# Fitting a nanobody to a DUF2442 protein

A helical tyrosine is the landmark of this site, a broad aromatic ring in a patch that also holds greasy and acidic side chains. It belongs to our target, a DUF2442 domain-containing protein from unclassified Spirochaetota.

Target sequence: MLKIKDIKWVNGYKIKVLFDGNNEKICDLSDFLEKGDFVELKDISLFKQFRNTGLSIEWPNELDLSSDTLFYIGN

Starting nanobody: QVQLQESGGGLVQPGGSLRLSCAASGFISSSSEFRWYRQAPGEEREFVAFINWGLGITNYADSVKGRFTISRDNGKNTLYLQMNSLKPEDTAVYFCVAHLRRGRFSWGQGTQVTVSS

The predicted pose of the binder on its target:
């Protein structure tokens, strides 16, 4: 499982994820905010309150995405 | 309490097919993602397949691409691994794995798949 060194907000619903090995990806989560439990993250104040757990991104509403998911969706 | 329970393993001839099932209980998440891993005797656990079903994303190890398919039922509590064109090197214990939160995983007990003539 890929380790996440850092996560930074870019703008809107985009984050920049720095993985182990200096691999960096931009993840745009806007297309997923119409799906199920991710609807709550449309609140941009909540979206920006993410934190890096080392192997995932986590939000205060207990929603999370694993490092592997971020890697697969990132560009 | 049982979190993940695999079934569907067995003995099959080369070129055959099996479908593994993984029943999930005791957890609910719309952001759930699942994996299949396998372990042959004396080997390290090897990644096989990945699904993030909430986002519609799948990924596979190169050794199984085109032969194996990970999927879920519409009720979202059972995960499948359809294994086609089986080879002797696919012989292993197969584990269903769920990502919980904060990089924690729950592992099933495993189901044996043996591909032998």

All structures and effects here come from computation, not measurement. Numbering is sequential along each chain, not by an antibody scheme. Every swap is in the nanobody, usually in its binding loops (CDRs), and each mutant is made from and compared with the baseline, the best design so far.

## 1. Positions 50 and 105

Problem: What happens with F to P at position 50 (CDR2) and F to V at 105 (CDR3)?

Solution: The mutant ranks lower, with no reliable pose. Baseline F50 rests against the target's helical D68, T69 and Y72, and F105 against its M1. Removing either ring could be responsible.

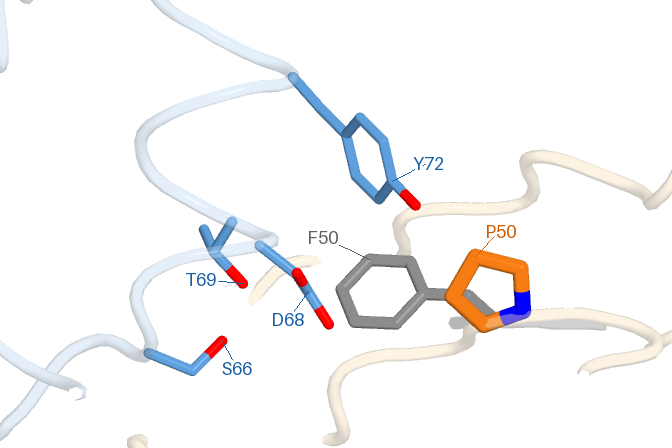
F to P at 50, overlaid on the earlier pose near D68, T69 and Y72, with the old side chain gray, the new orange and target residues blue. Here and below, any dashes link polar atoms that lie close in one sampled model; the text goes by what most predictions agree on, which may be fewer bonds.

## 2. Positions 55 and 101

Problem: How do L to F at position 55 (CDR2) and R to G at 101 (CDR3) fare?

Solution: Predicted binding is about unchanged. F55 keeps leucine's contacts with target F32 and F38 and adds K35, while G101 gives up a salt bridge to target E62. A gain may offset a loss, or neither may matter much.

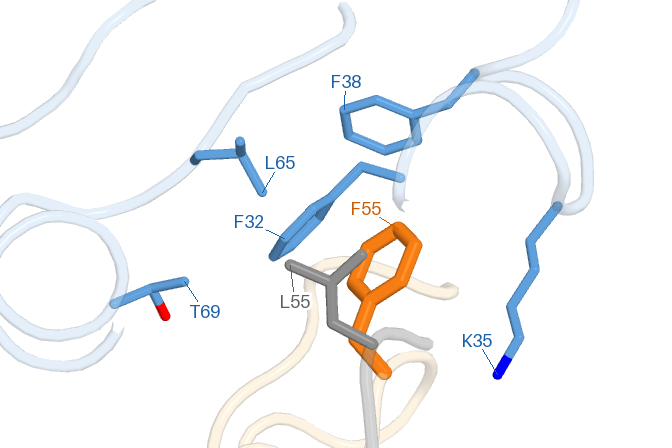
L to F at 55, with target F32, K35 and F38.

## 3. Positions 31, 35 and 50

Problem: What about S to P at position 31 and R to D at 35, both in CDR1, plus F to Y at 50?

Solution: The calculation strongly disfavors this mutant and cannot place it confidently. S31 has no steady partner, but R35 forms a salt bridge with target D68. Aspartate would face a like charge, a plausible cause that these combined swaps cannot isolate.

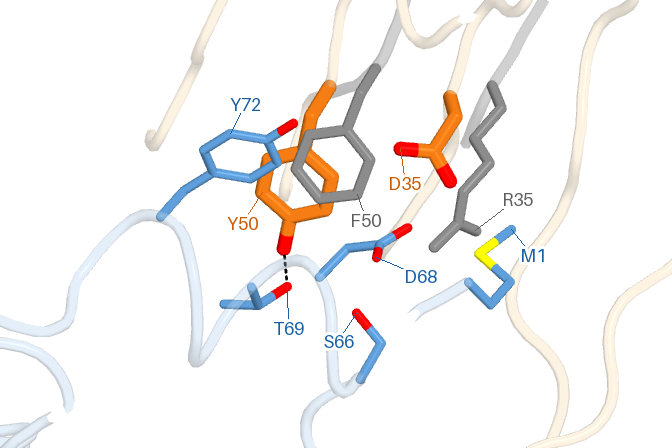
F to Y at 50 and R to D at 35, near target D68, T69 and Y72.

## 4. Position 50

Problem: What does F to S at position 50 do alone?

Solution: Predicted binding is much weaker, and the pose is uncertain. Small, polar serine probably cannot replace the ring's packing against target D68, T69 and Y72.

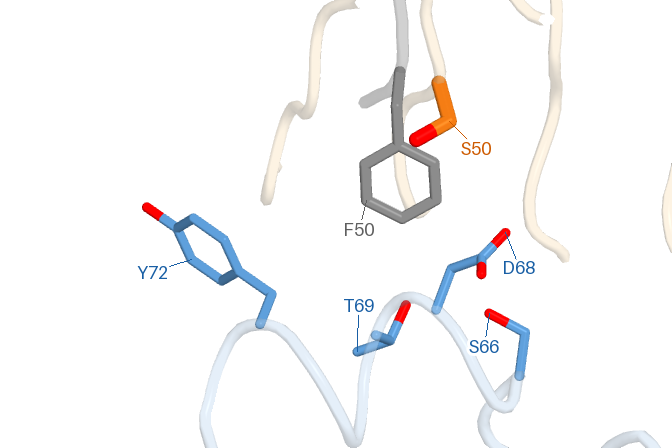
F to S at 50, with target D68, T69 and Y72.

## 5. Positions 31, 50 and 55

Problem: Where do S to L at position 31, F to L at 50 and L to R at 55 lead?

Solution: The mutant ranks far lower and has no dependable placement. Arginine brings charge to where L55 meets the target's greasy F32 and F38, a likely mismatch, though the other swaps may contribute.

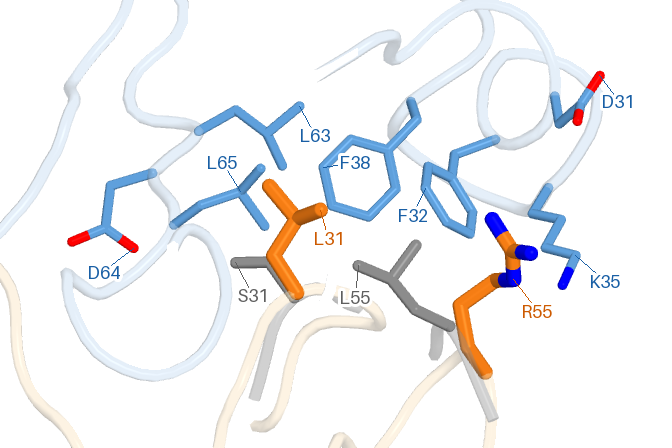
L to R at 55 and S to L at 31, overlaid on the earlier pose near target F32, F38 and D64.

## 6. Positions 33, 57 and 103

Problem: What follows from E to H at position 33 (CDR1), I to L at 57 (CDR2) and G to V at 103 (CDR3)?

Solution: These swaps are expected to reduce affinity sharply, and no trustworthy pose emerges. In the baseline, E33 hydrogen-bonds to target S66 and T69, I57 leans on Y72 and I73, and G103 grazes L55 and S56. Disrupting the hydrogen bonds is one possible explanation.

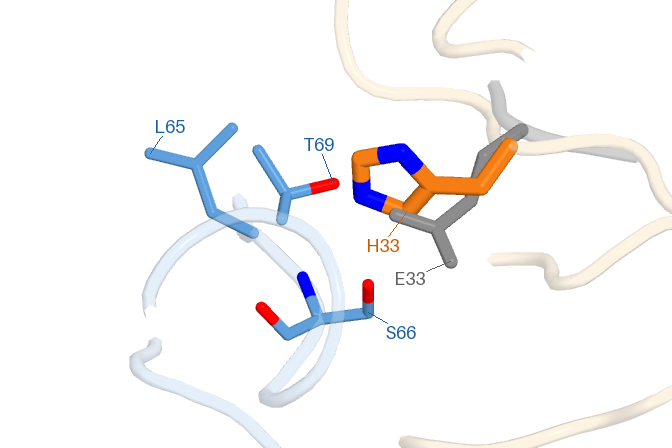
E to H at 33, with target S66 and T69.

## 7. Position 102

Problem: How does R to H at position 102 (CDR3) compare?

Solution: The ranking holds about level. R102 forms a salt bridge with target E58 and a backbone hydrogen bond to D64, but lies near the like-charged R51. Histidine hydrogen-bonds to E58 and avoids that repulsion, perhaps an even trade.

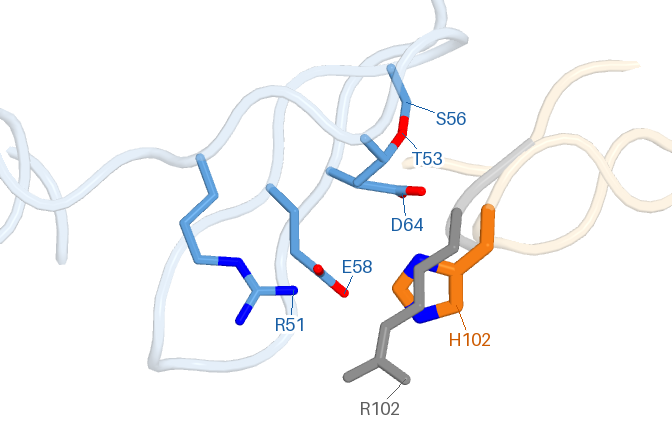
R to H at 102, with target R51, E58 and D64.

## 8. Position 103

Problem: What comes of G to T at position 103?

Solution: The calculation has no real preference. Threonine only brushes target L55, much as glycine does, and contacts elsewhere shift without apparent net benefit.

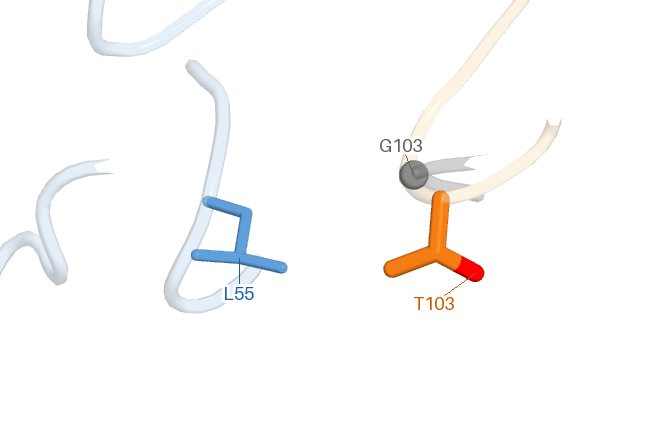
G to T at 103 beside target L55, with the old binder overlaid on the new pose.

## 9. Positions 31, 50 and 57

Problem: How do S to T at position 31, F to L at 50 and I to R at 57 fare?

Solution: Predicted binding is weaker, with the docking unresolved. Both nonpolar neighbors of target Y72 change at once, and arginine may suit the Y72 and I73 surface poorly.

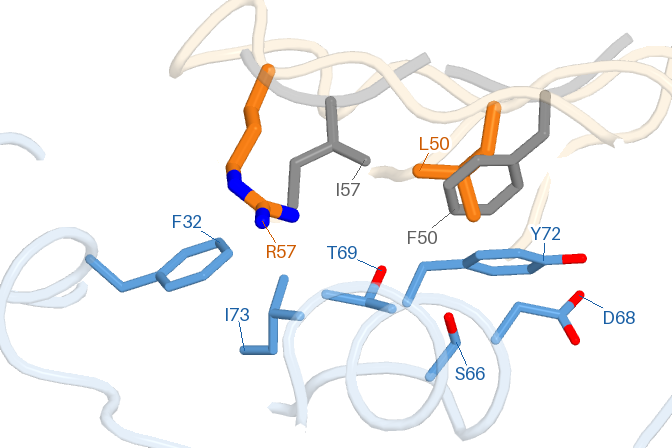
F to L at 50 and I to R at 57, near target T69, Y72 and I73.

## 10. Positions 50, 99 and 103

Problem: What about F to L at position 50, H to L at 99 (CDR3) and G to Y at 103?

Solution: This mutant ranks about the same. L50 hardly reaches target D68 and T69, and L99 meets M1 where histidine met S66. Y103 lies against target M1, L55 and S56, hydrogen-bonding to S56. These new contacts may compensate for the missing ring, so F50 is replaceable in at least one setting.

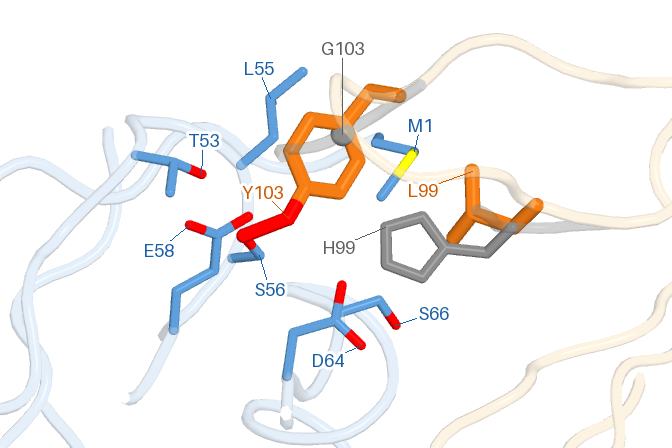
G to Y at 103 and H to L at 99, with target M1, L55 and S56.

## 11. Position 54

Problem: What does G to M at position 54 (CDR2) do?

Solution: The swap is favored by the calculation and enters the baseline. Glycine only skims target K35, whereas methionine settles against K35, G36 and F38. Its flexible, nonpolar chain probably covers surface that glycine leaves bare.

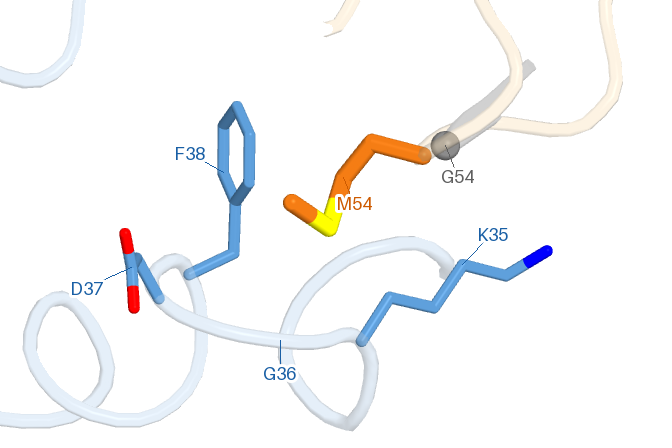
G to M at 54, with target K35, G36 and F38.

## 12. Position 33

Problem: How does E to Y at position 33 compare?

Solution: Predicted binding is far weaker, and no firm pose remains. Glutamate's carboxylate can accept hydrogen bonds from both target S66 and T69. A bulky ring probably cannot reproduce that geometry, which would also fit the histidine mutant.

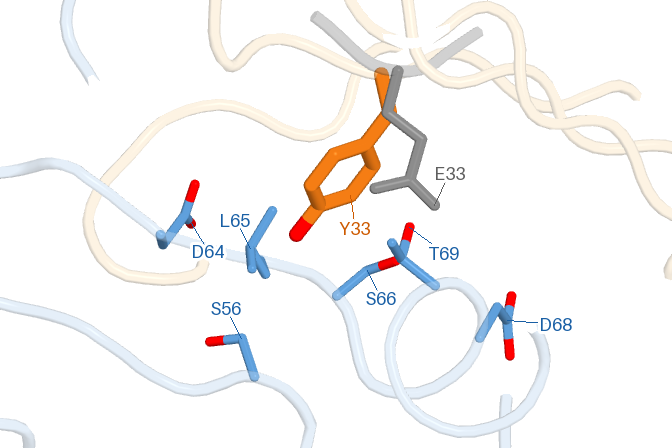
E to Y at 33, with target S66 and T69.

## 13. Positions 50 and 57

Problem: What happens with F to W at position 50 and I to E at 57?

Solution: The pair is strongly disfavored, leaving the binder's position in doubt. Tryptophan may crowd target T69 and Y72, while glutamate brings charge toward the nonpolar I73. Either could be the cause.

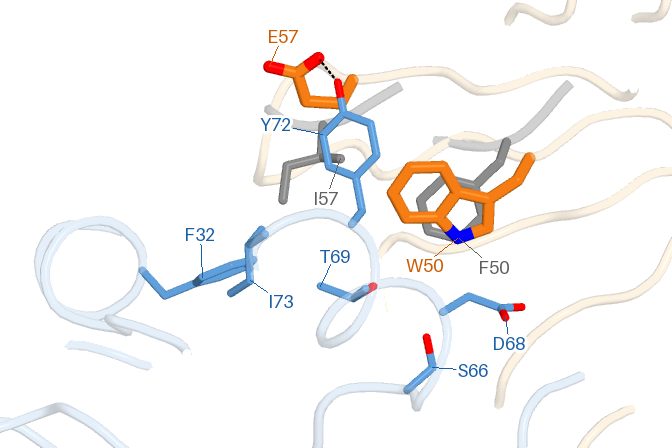
F to W at 50 and I to E at 57, near target T69, Y72 and I73.

## 14. Positions 99 and 101

Problem: Where do H to Y at position 99 and R to G at 101 lead?

Solution: Together they are expected to enhance affinity, and both join the baseline. Y99 keeps histidine's contact with target S66, adds M1 and D64, and hydrogen-bonds to D64. G101 surrenders the salt bridges that arginine now makes with target E58 and E62. Tyrosine's longer reach may outweigh that loss, but neither swap is tested alone.

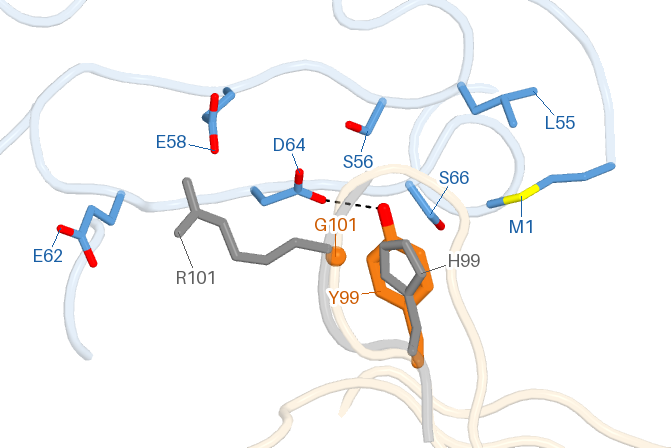
H to Y at 99 and R to G at 101, with target E58, E62, D64 and S66.

## 15. Position 104

Problem: What comes of R to G at position 104 (CDR3)?

Solution: The mutant ranks lower. Neither residue touches the target steadily, so direct contacts do not explain it. The nanobody's R102 loses its backbone hydrogen bond to target D64, suggesting that glycine may loosen the loop.

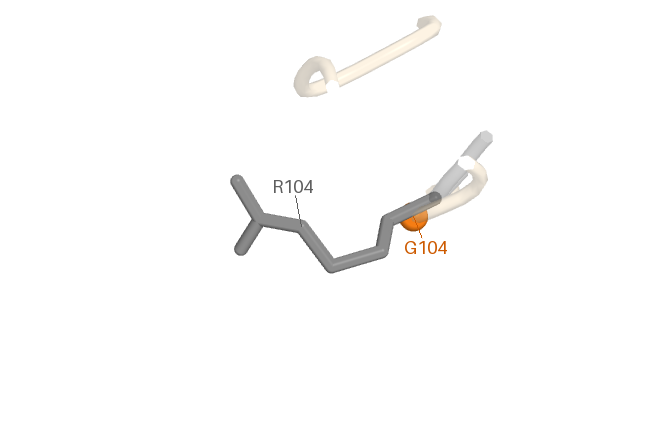
R to G at 104, with no target residue close enough to draw.

## 16. Positions 53, 55 and 105

Problem: How do W to F at position 53 (CDR2), L to F at 55 and F to Y at 105 fare?

Solution: Predicted binding is stronger, and all three are kept. Position 53 still has no steady partner, and 105 still meets target M1. F55 adds target K35 and L65 to F32 and F38, while the nanobody's framework Y37 gains contact with M1. Fuller packing may help, but F55 also appears in the neutral second mutant and cannot take sole credit.

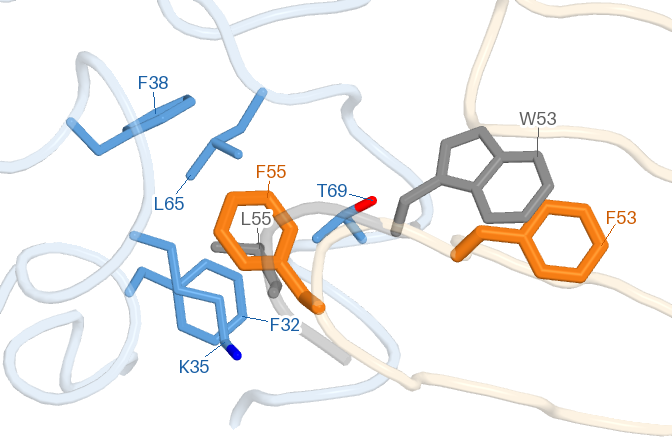
L to F at 55 and W to F at 53, with target F32, K35, F38 and L65.

## What this target wants

The last mutant is the best overall, ranking far above the start with a confidently predicted interface.

Final nanobody: QVQLQESGGGLVQPGGSLRLSCAASGFISSSSEFRWYRQAPGEEREFVAFINFMFGITNYADSVKGRFTISRDNGKNTLYLQMNSLKPEDTAVYFCVAYLGRGRYSWGQGTQVTVSS

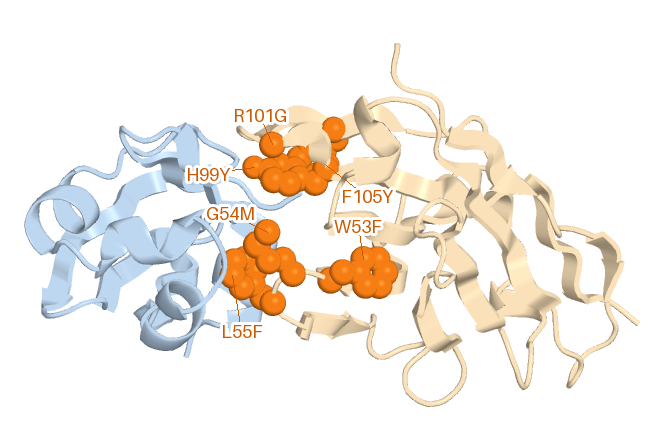
The final complex, with the target pale blue, the binder pale orange and side chains that differ from the start as orange spheres.

The predictions favor nonpolar cover for the target's helices: nanobody F50 against T69 and Y72, M54 on F38, F55 on F32 and F38, and I57 on F32 and I73. Beside these they favor matched polar partners: nanobody E33 for target S66 and T69, R35 for D68, and Y99 for D64. Arginine at 102 pairs with target E58, though histidine ranks similarly, and nanobody Y37 and Y105 cover target M1.

The calculations argue against serine at 50, tyrosine at 33 and glycine at 104. Charges at 55 or 57 and an acid at 35 also look unfavorable, although that evidence comes only from combined swaps.